# Side-chain changes in a minibinder against a histidine phosphatase family protein

A loop phenylalanine, set among leucines and isoleucines and bordered by charged residues, marked the site studied on a histidine phosphatase family protein from a Bdellovibrionales bacterium. All structures and outcomes below were computed, and none was tested by experiment.

Target sequence (possibly one domain of the protein): MGTKYLHLVRHGQYIMDKDQKKYGQLTTLGRFQARRTGKRLNEYAISVVHVSTMIRAQETGEIVLDGLNSVKWRNSSLLIEGIPQFPKELIKRQKLEKSKIREAKQRMDSAFKKFFNPYKGKGERHEVLVCHGNIIRYLVAKSIEVDTSKWINFDIFQCSISTVAIEPDGKRRLLTFGEIGHIPIKKRTFL

Starting binder, 64 residues: DVIERLSKRAKDYGADVYEDDGYIYIVFTDPENGDYEVYRYFYEDLEDYSDEELDDLLNKIFNR

Each mutant was made from the incumbent, the best design up to that point, and compared with it. All changes were in the binder.

1. Thr29Glu left predicted binding about where it was. Thr29, in the second strand, had no steady contact with the target. Glutamate formed a salt bridge with target Lys100 but also came near target Glu97, so attraction and repulsion may have cancelled. The starting design remained the incumbent.

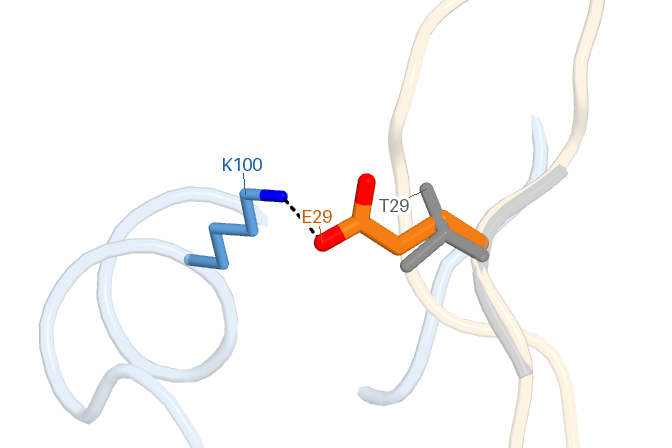
Thr29Glu beside target Lys100, with the old side chain in gray, the new one in orange and target residues in blue. Dashes in these pictures mark polar contacts in a single prediction; a bond that most other predictions lack is treated as absent in the text.

2. With Val17Thr/Gly34Gln, the modelled interaction was essentially unaffected. Val17, in the first strand, only grazed target Gln94, and threonine made no steady contact. Position 34, in the third strand, kept its hydrogen bond to target Lys100, which came from the backbone and needed no particular side chain. Neither change was kept.

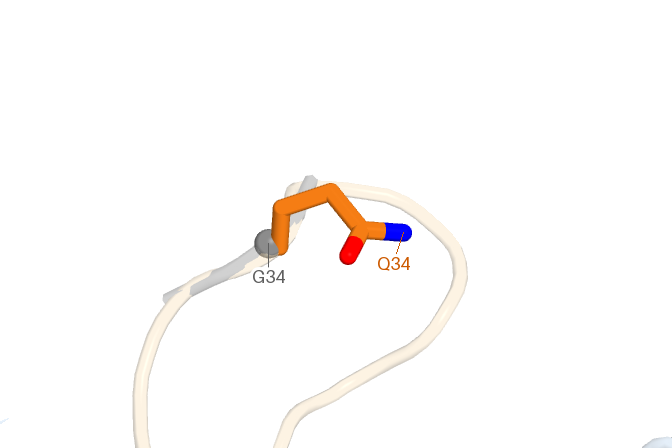
Gly34Gln, with no target residue close enough to be drawn.

3. Ile61Val/Asn63Gly produced much weaker predicted binding. Near the binder's C terminus, Val61 rested against target Leu191, while Gly63 traded a glancing contact with target Asp17 for one with Gln20. Binder Arg64 gained a salt bridge to Asp17 but lost its hydrogen bonds to the backbone of target Tyr14 and Met16. A flexible glycine may have loosened the tail, although neither change was tested alone. Both were dropped.

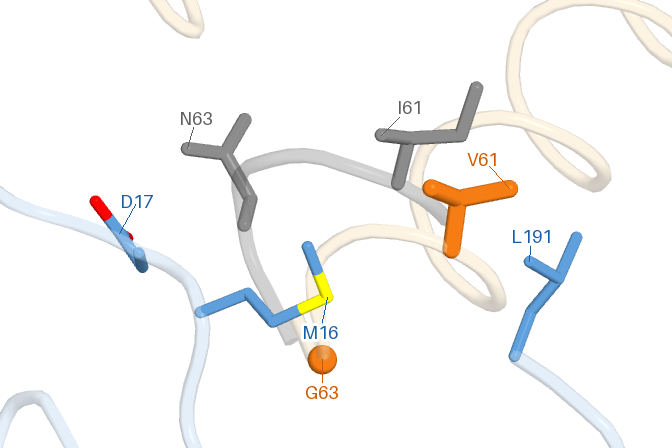
Ile61Val/Asn63Gly with target Met16, Asp17 and Leu191.

4. As for Arg40Asn, the binder was predicted to bind worse. Arg40, in the third strand, lay against target Ile152 and Asn153, hydrogen bonding to the backbone of the former and also to the latter. Asparagine preserved the Ile152 contacts but lost Asn153, probably for lack of reach. Arginine stayed.

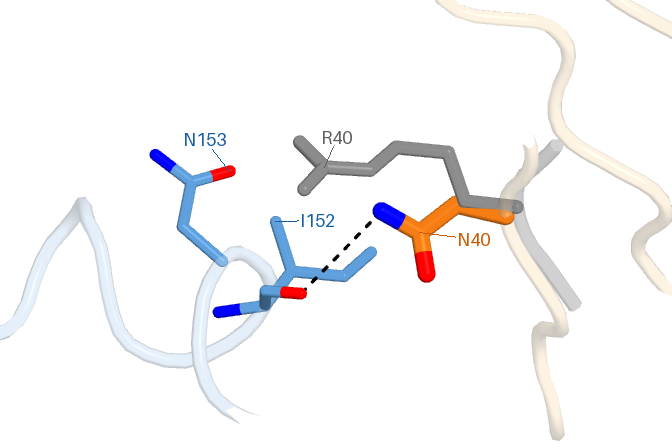
Arg40Asn with target Ile152 and Asn153.

5. Tyr36Trp was strongly unfavorable in the model. Tyr36, in the third strand, nestled among target Ile83, Leu96, Glu97, Lys100 and Ile101 and hydrogen bonded to the Glu97 backbone. Tryptophan kept the same neighbors but lost that bond, and new contacts elsewhere did not compensate. The pocket appeared to suit a ring tipped with a hydroxyl, and tyrosine was retained.

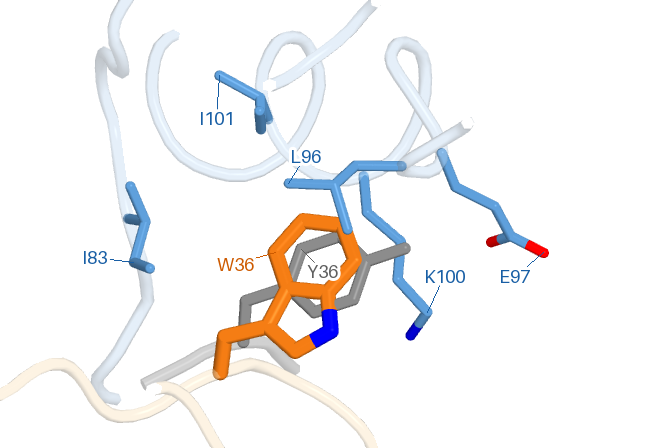
Tyr36Trp among target Ile83, Leu96, Glu97, Lys100 and Ile101.

6. Val27Asp/Arg64Val severely impaired predicted binding, leaving no reliable placement of the binder. Val27, in the second strand, had sat at the edge of target Phe86 and Leu96, a poor environment for a charge. The terminal Arg64 had lain against target Gln13, Met16 and Leu191 and bonded to the backbone of Tyr14, Met16 and Asp17. Either change could have been responsible, and both were discarded.

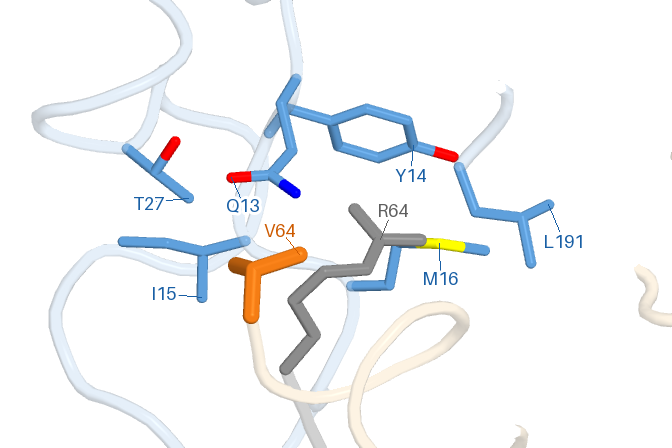
Arg64Val with target Gln13, Tyr14, Ile15, Met16, Thr27 and Leu191.

7. With Asp20Tyr, the modelled interaction benefited. Asp20, in the first strand, had contacted only target Leu90. Tyrosine spread across Pro87, Glu89 and Leu90 and hydrogen bonded to Glu89. A ring probably suited this partly nonpolar surface better than a short acid near a glutamate. This mutant became the incumbent.

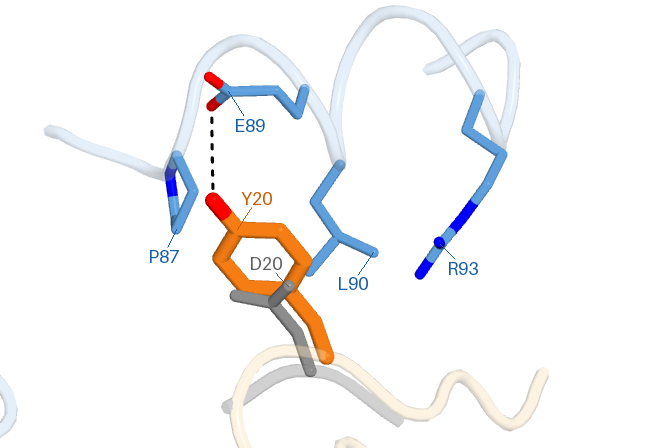
Asp20Tyr with target Pro87, Glu89, Leu90 and Arg93.

8. Tyr20Ser/Pro31Leu produced weaker predicted binding. Serine kept only target Leu90, giving up Pro87 and Glu89. In the loop after the second strand, Leu31 stayed against target Tyr23 and added a backbone hydrogen bond to it, while binder Asp30 lost its own bond to that residue. Losing the ring at position 20 plausibly contributed, but the loop change may have too. The incumbent stood.

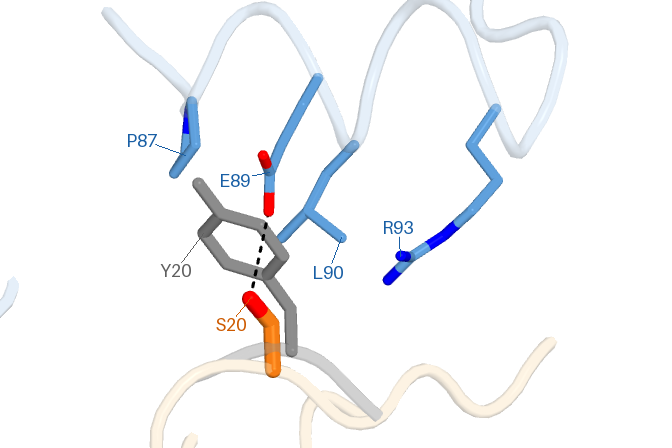
Tyr20Ser with target Pro87, Glu89, Leu90 and Arg93.

9. As for Tyr18Glu, the binder was expected to bind better. Tyr18, in the first strand, had rested on target Leu90 and Gln94. Glutamate kept both and added a salt bridge with target Arg93. Binder Asp16 and Val27 also engaged Gln94, Asp16 through a backbone hydrogen bond, although Tyr20 lost its bond to target Glu89. Either the charge pair or the closer fit around Gln94 could have explained the gain. The change was carried forward.

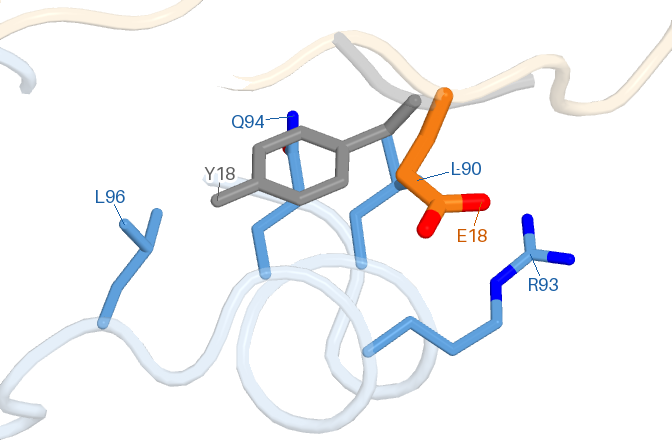
Tyr18Glu with target Leu90, Arg93, Gln94 and Leu96.

10. Thr29Glu, repeated on the new incumbent, had no clear predicted effect. Glutamate again replaced a threonine without steady contacts, paired with target Lys100 and approached the like charge of Glu97. This mixed-charge patch seemed to offer an acid no net reward, and threonine was kept.

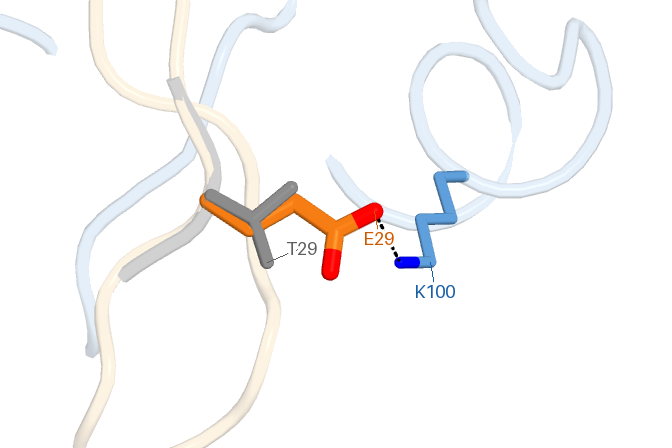
Thr29Glu on the later design, beside target Lys100.

11. Glu18Ser hardly moved predicted binding. Serine touched only target Gln94, losing Leu90 and the salt bridge to Arg93, while the contacts of binder Asp16 with Gln94 persisted. The earlier gain at this position therefore probably owed more to removing the bulky tyrosine than to adding a charge. Glu18 remained in the incumbent.

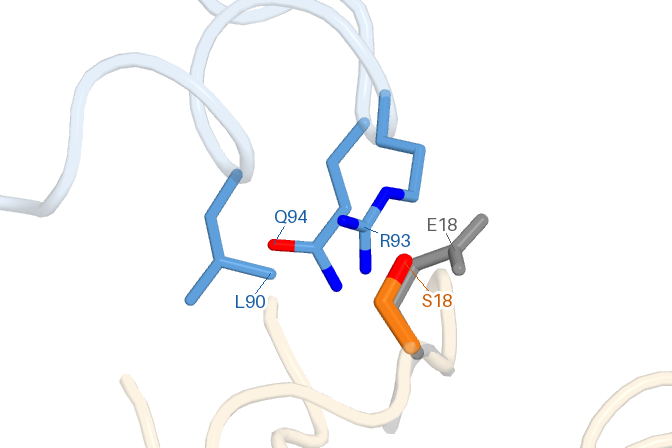
Glu18Ser with target Leu90, Arg93 and Gln94.

12. With Val38Ala, the modelled interaction suffered. Val38, in the third strand, fitted against target Ile83, Phe86 and Ile152, whereas alanine reached only Phe86. Binder Glu37 also lost a hydrogen bond to target Asn134. The smaller side chain probably left this hydrophobic patch underfilled, and valine was retained.

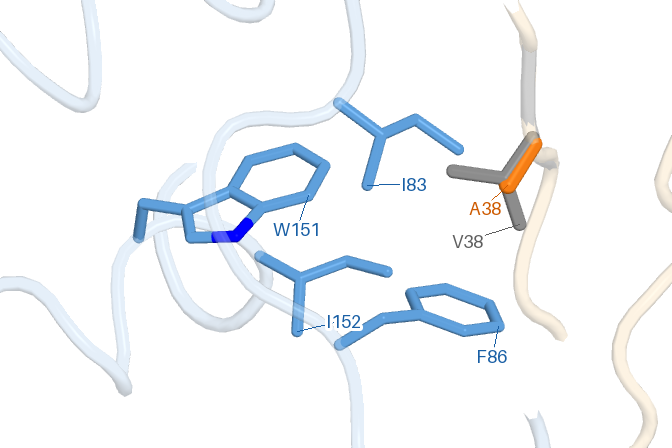
Val38Ala with target Ile83, Phe86, Trp151 and Ile152.

13. Arg40Met produced much weaker predicted binding. Methionine still lay against target Ile152 but made neither the bond to its backbone nor the bond to Asn153. Asparagine, which had kept the backbone bond, had cost less on an earlier incumbent. This position thus seemed to need hydrogen-bond donors as well as length, and the mutant was dropped.

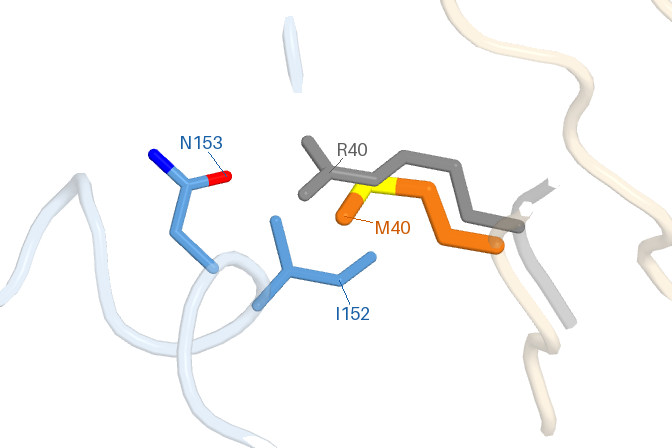
Arg40Met with target Ile152 and Asn153.

14. As for Asp35Asn/Glu37Gly, the binder was predicted to bind better. In the third strand, Asn35 exchanged a salt bridge with target Arg107 for a hydrogen bond to the backbone of target Glu81. Gly37, only brushing target Ile83, gave up a salt bridge with Arg56 and a bond to Asn134 but escaped the like charge of Glu81. Less negative charge near Glu81 may have outweighed these losses, though neither change was isolated. Both entered the incumbent.

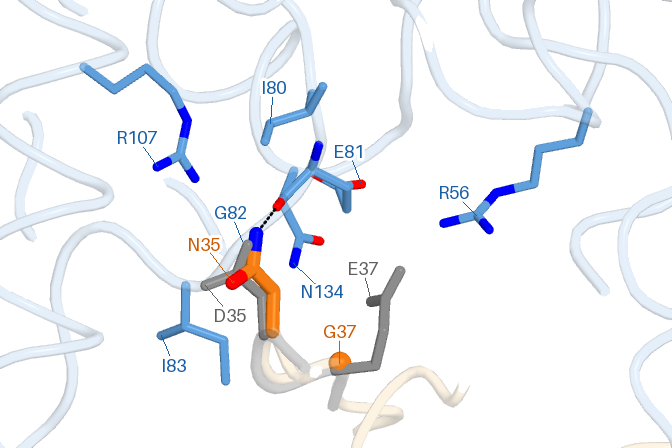
Asp35Asn/Glu37Gly with target Arg56, Ile80, Glu81, Gly82, Ile83, Arg107 and Asn134.

15. Asn33Lys/Gly37Glu was about neutral in the model. The loop residue Asn33 had skimmed target Met54 and Ile80, and lysine settled against Met54. Glu37 recovered both the salt bridge to target Arg56 and the repulsion from Glu81, while binder Asn35 lost its bond to the Glu81 backbone. Glycine was therefore not clearly required at position 37, although Lys33 could have masked a cost. The incumbent was unchanged.

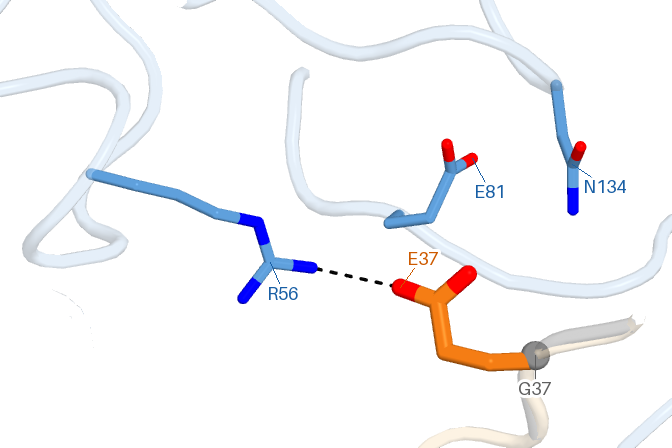
Gly37Glu with target Arg56, Glu81 and Asn134.

16. Tyr25Ser sharply impaired predicted binding, and the model could no longer place the binder with confidence. Tyr25, in the second strand, had bridged target Phe86, Leu90 and Ile152. Small, polar serine could hardly cover that hydrophobic surface, which suggested that the ring anchored the interface. Tyrosine was kept.

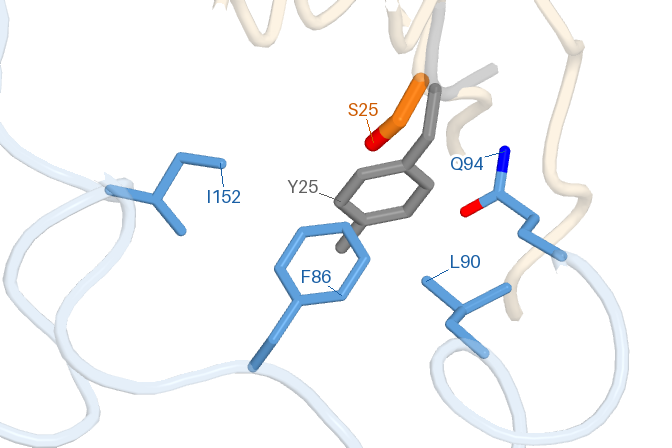
Tyr25Ser laid onto the earlier design's pose, with target Phe86, Leu90, Gln94 and Ile152.

17. With Pro31Ala, the modelled interaction suffered greatly. Proline had rested against target Lys18 and Tyr23, whereas alanine merely brushed target Lys100. The whole binder shifted, and its Asp16 left target Gln94 for a salt bridge with Arg93. Proline's rigid ring may have held the loop in shape, a reading also compatible with the earlier Leu31 mutant. The change was rejected.

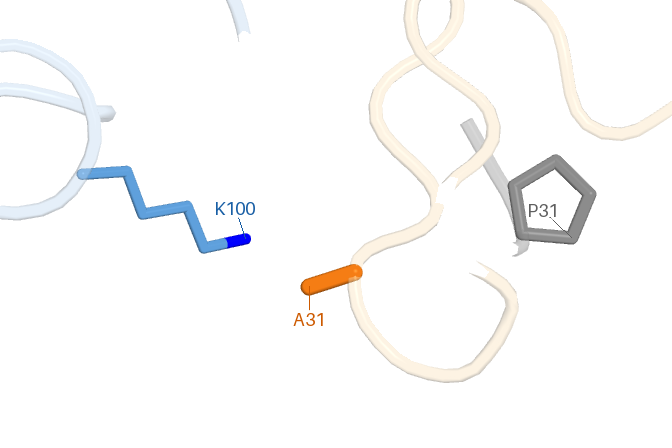
Pro31Ala near target Lys100, with the old binder laid onto the new pose.

18. Val17Tyr produced much weaker predicted binding. Both side chains made only marginal contact with target Gln94, so direct contacts did not explain the result. The neighboring binder Asp16, however, lost its hold on Gln94. Since threonine, which resembles valine in shape, had been tolerated in an earlier double mutant, the large ring may have disturbed the first strand. Valine stayed.

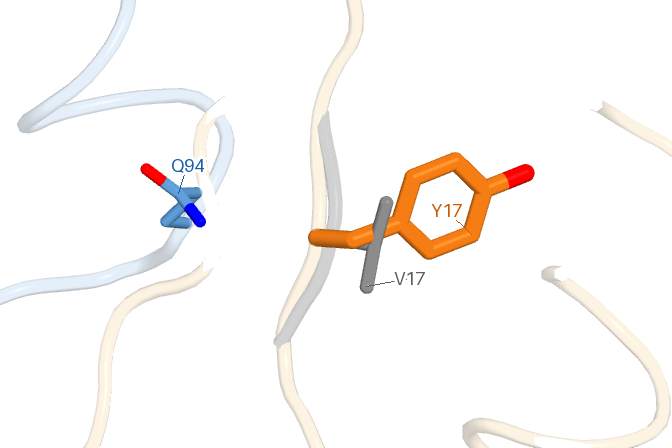
Val17Tyr beside target Gln94.

The best design overall was mutant 14, carrying Tyr18Glu/Asp20Tyr/Asp35Asn/Glu37Gly. It was predicted to bind far better than the starting design, with a confidently modelled interface.

Final binder: DVIERLSKRAKDYGADVEEYDGYIYIVFTDPENGNYGVYRYFYEDLEDYSDEELDDLLNKIFNR

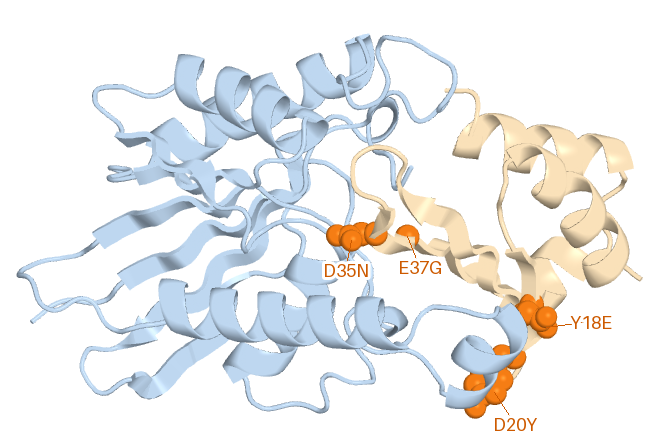
The final complex, with the target in pale blue, the binder in pale orange and side chains that differ from the start as orange spheres.

The predictions favored a binder that covered the hydrophobic surface around target Phe86, with an aromatic ring at binder position 25 and a branched nonpolar residue at 38. They favored tyrosine at 36, bonded to the target Glu97 backbone, and at 20, across target Pro87, Glu89 and Leu90. Arginine suited position 40, reaching target Ile152 and Asn153, and proline suited 31, against target Tyr23. Positions 17 and 18 did best without large rings, apparently letting binder Asp16 engage target Gln94. Double mutants gave less certain support for keeping Val27 and the native tail ending in Arg64, and for uncharged residues at 35 and 37 together.

The predictions argued against shrinking the hydrophobic anchors, removing the hydrogen-bonding groups at 36 and 40, or crowding position 17. Salt bridges alone were a poor guide, since adding one at 29 or removing one at 18 made little predicted difference.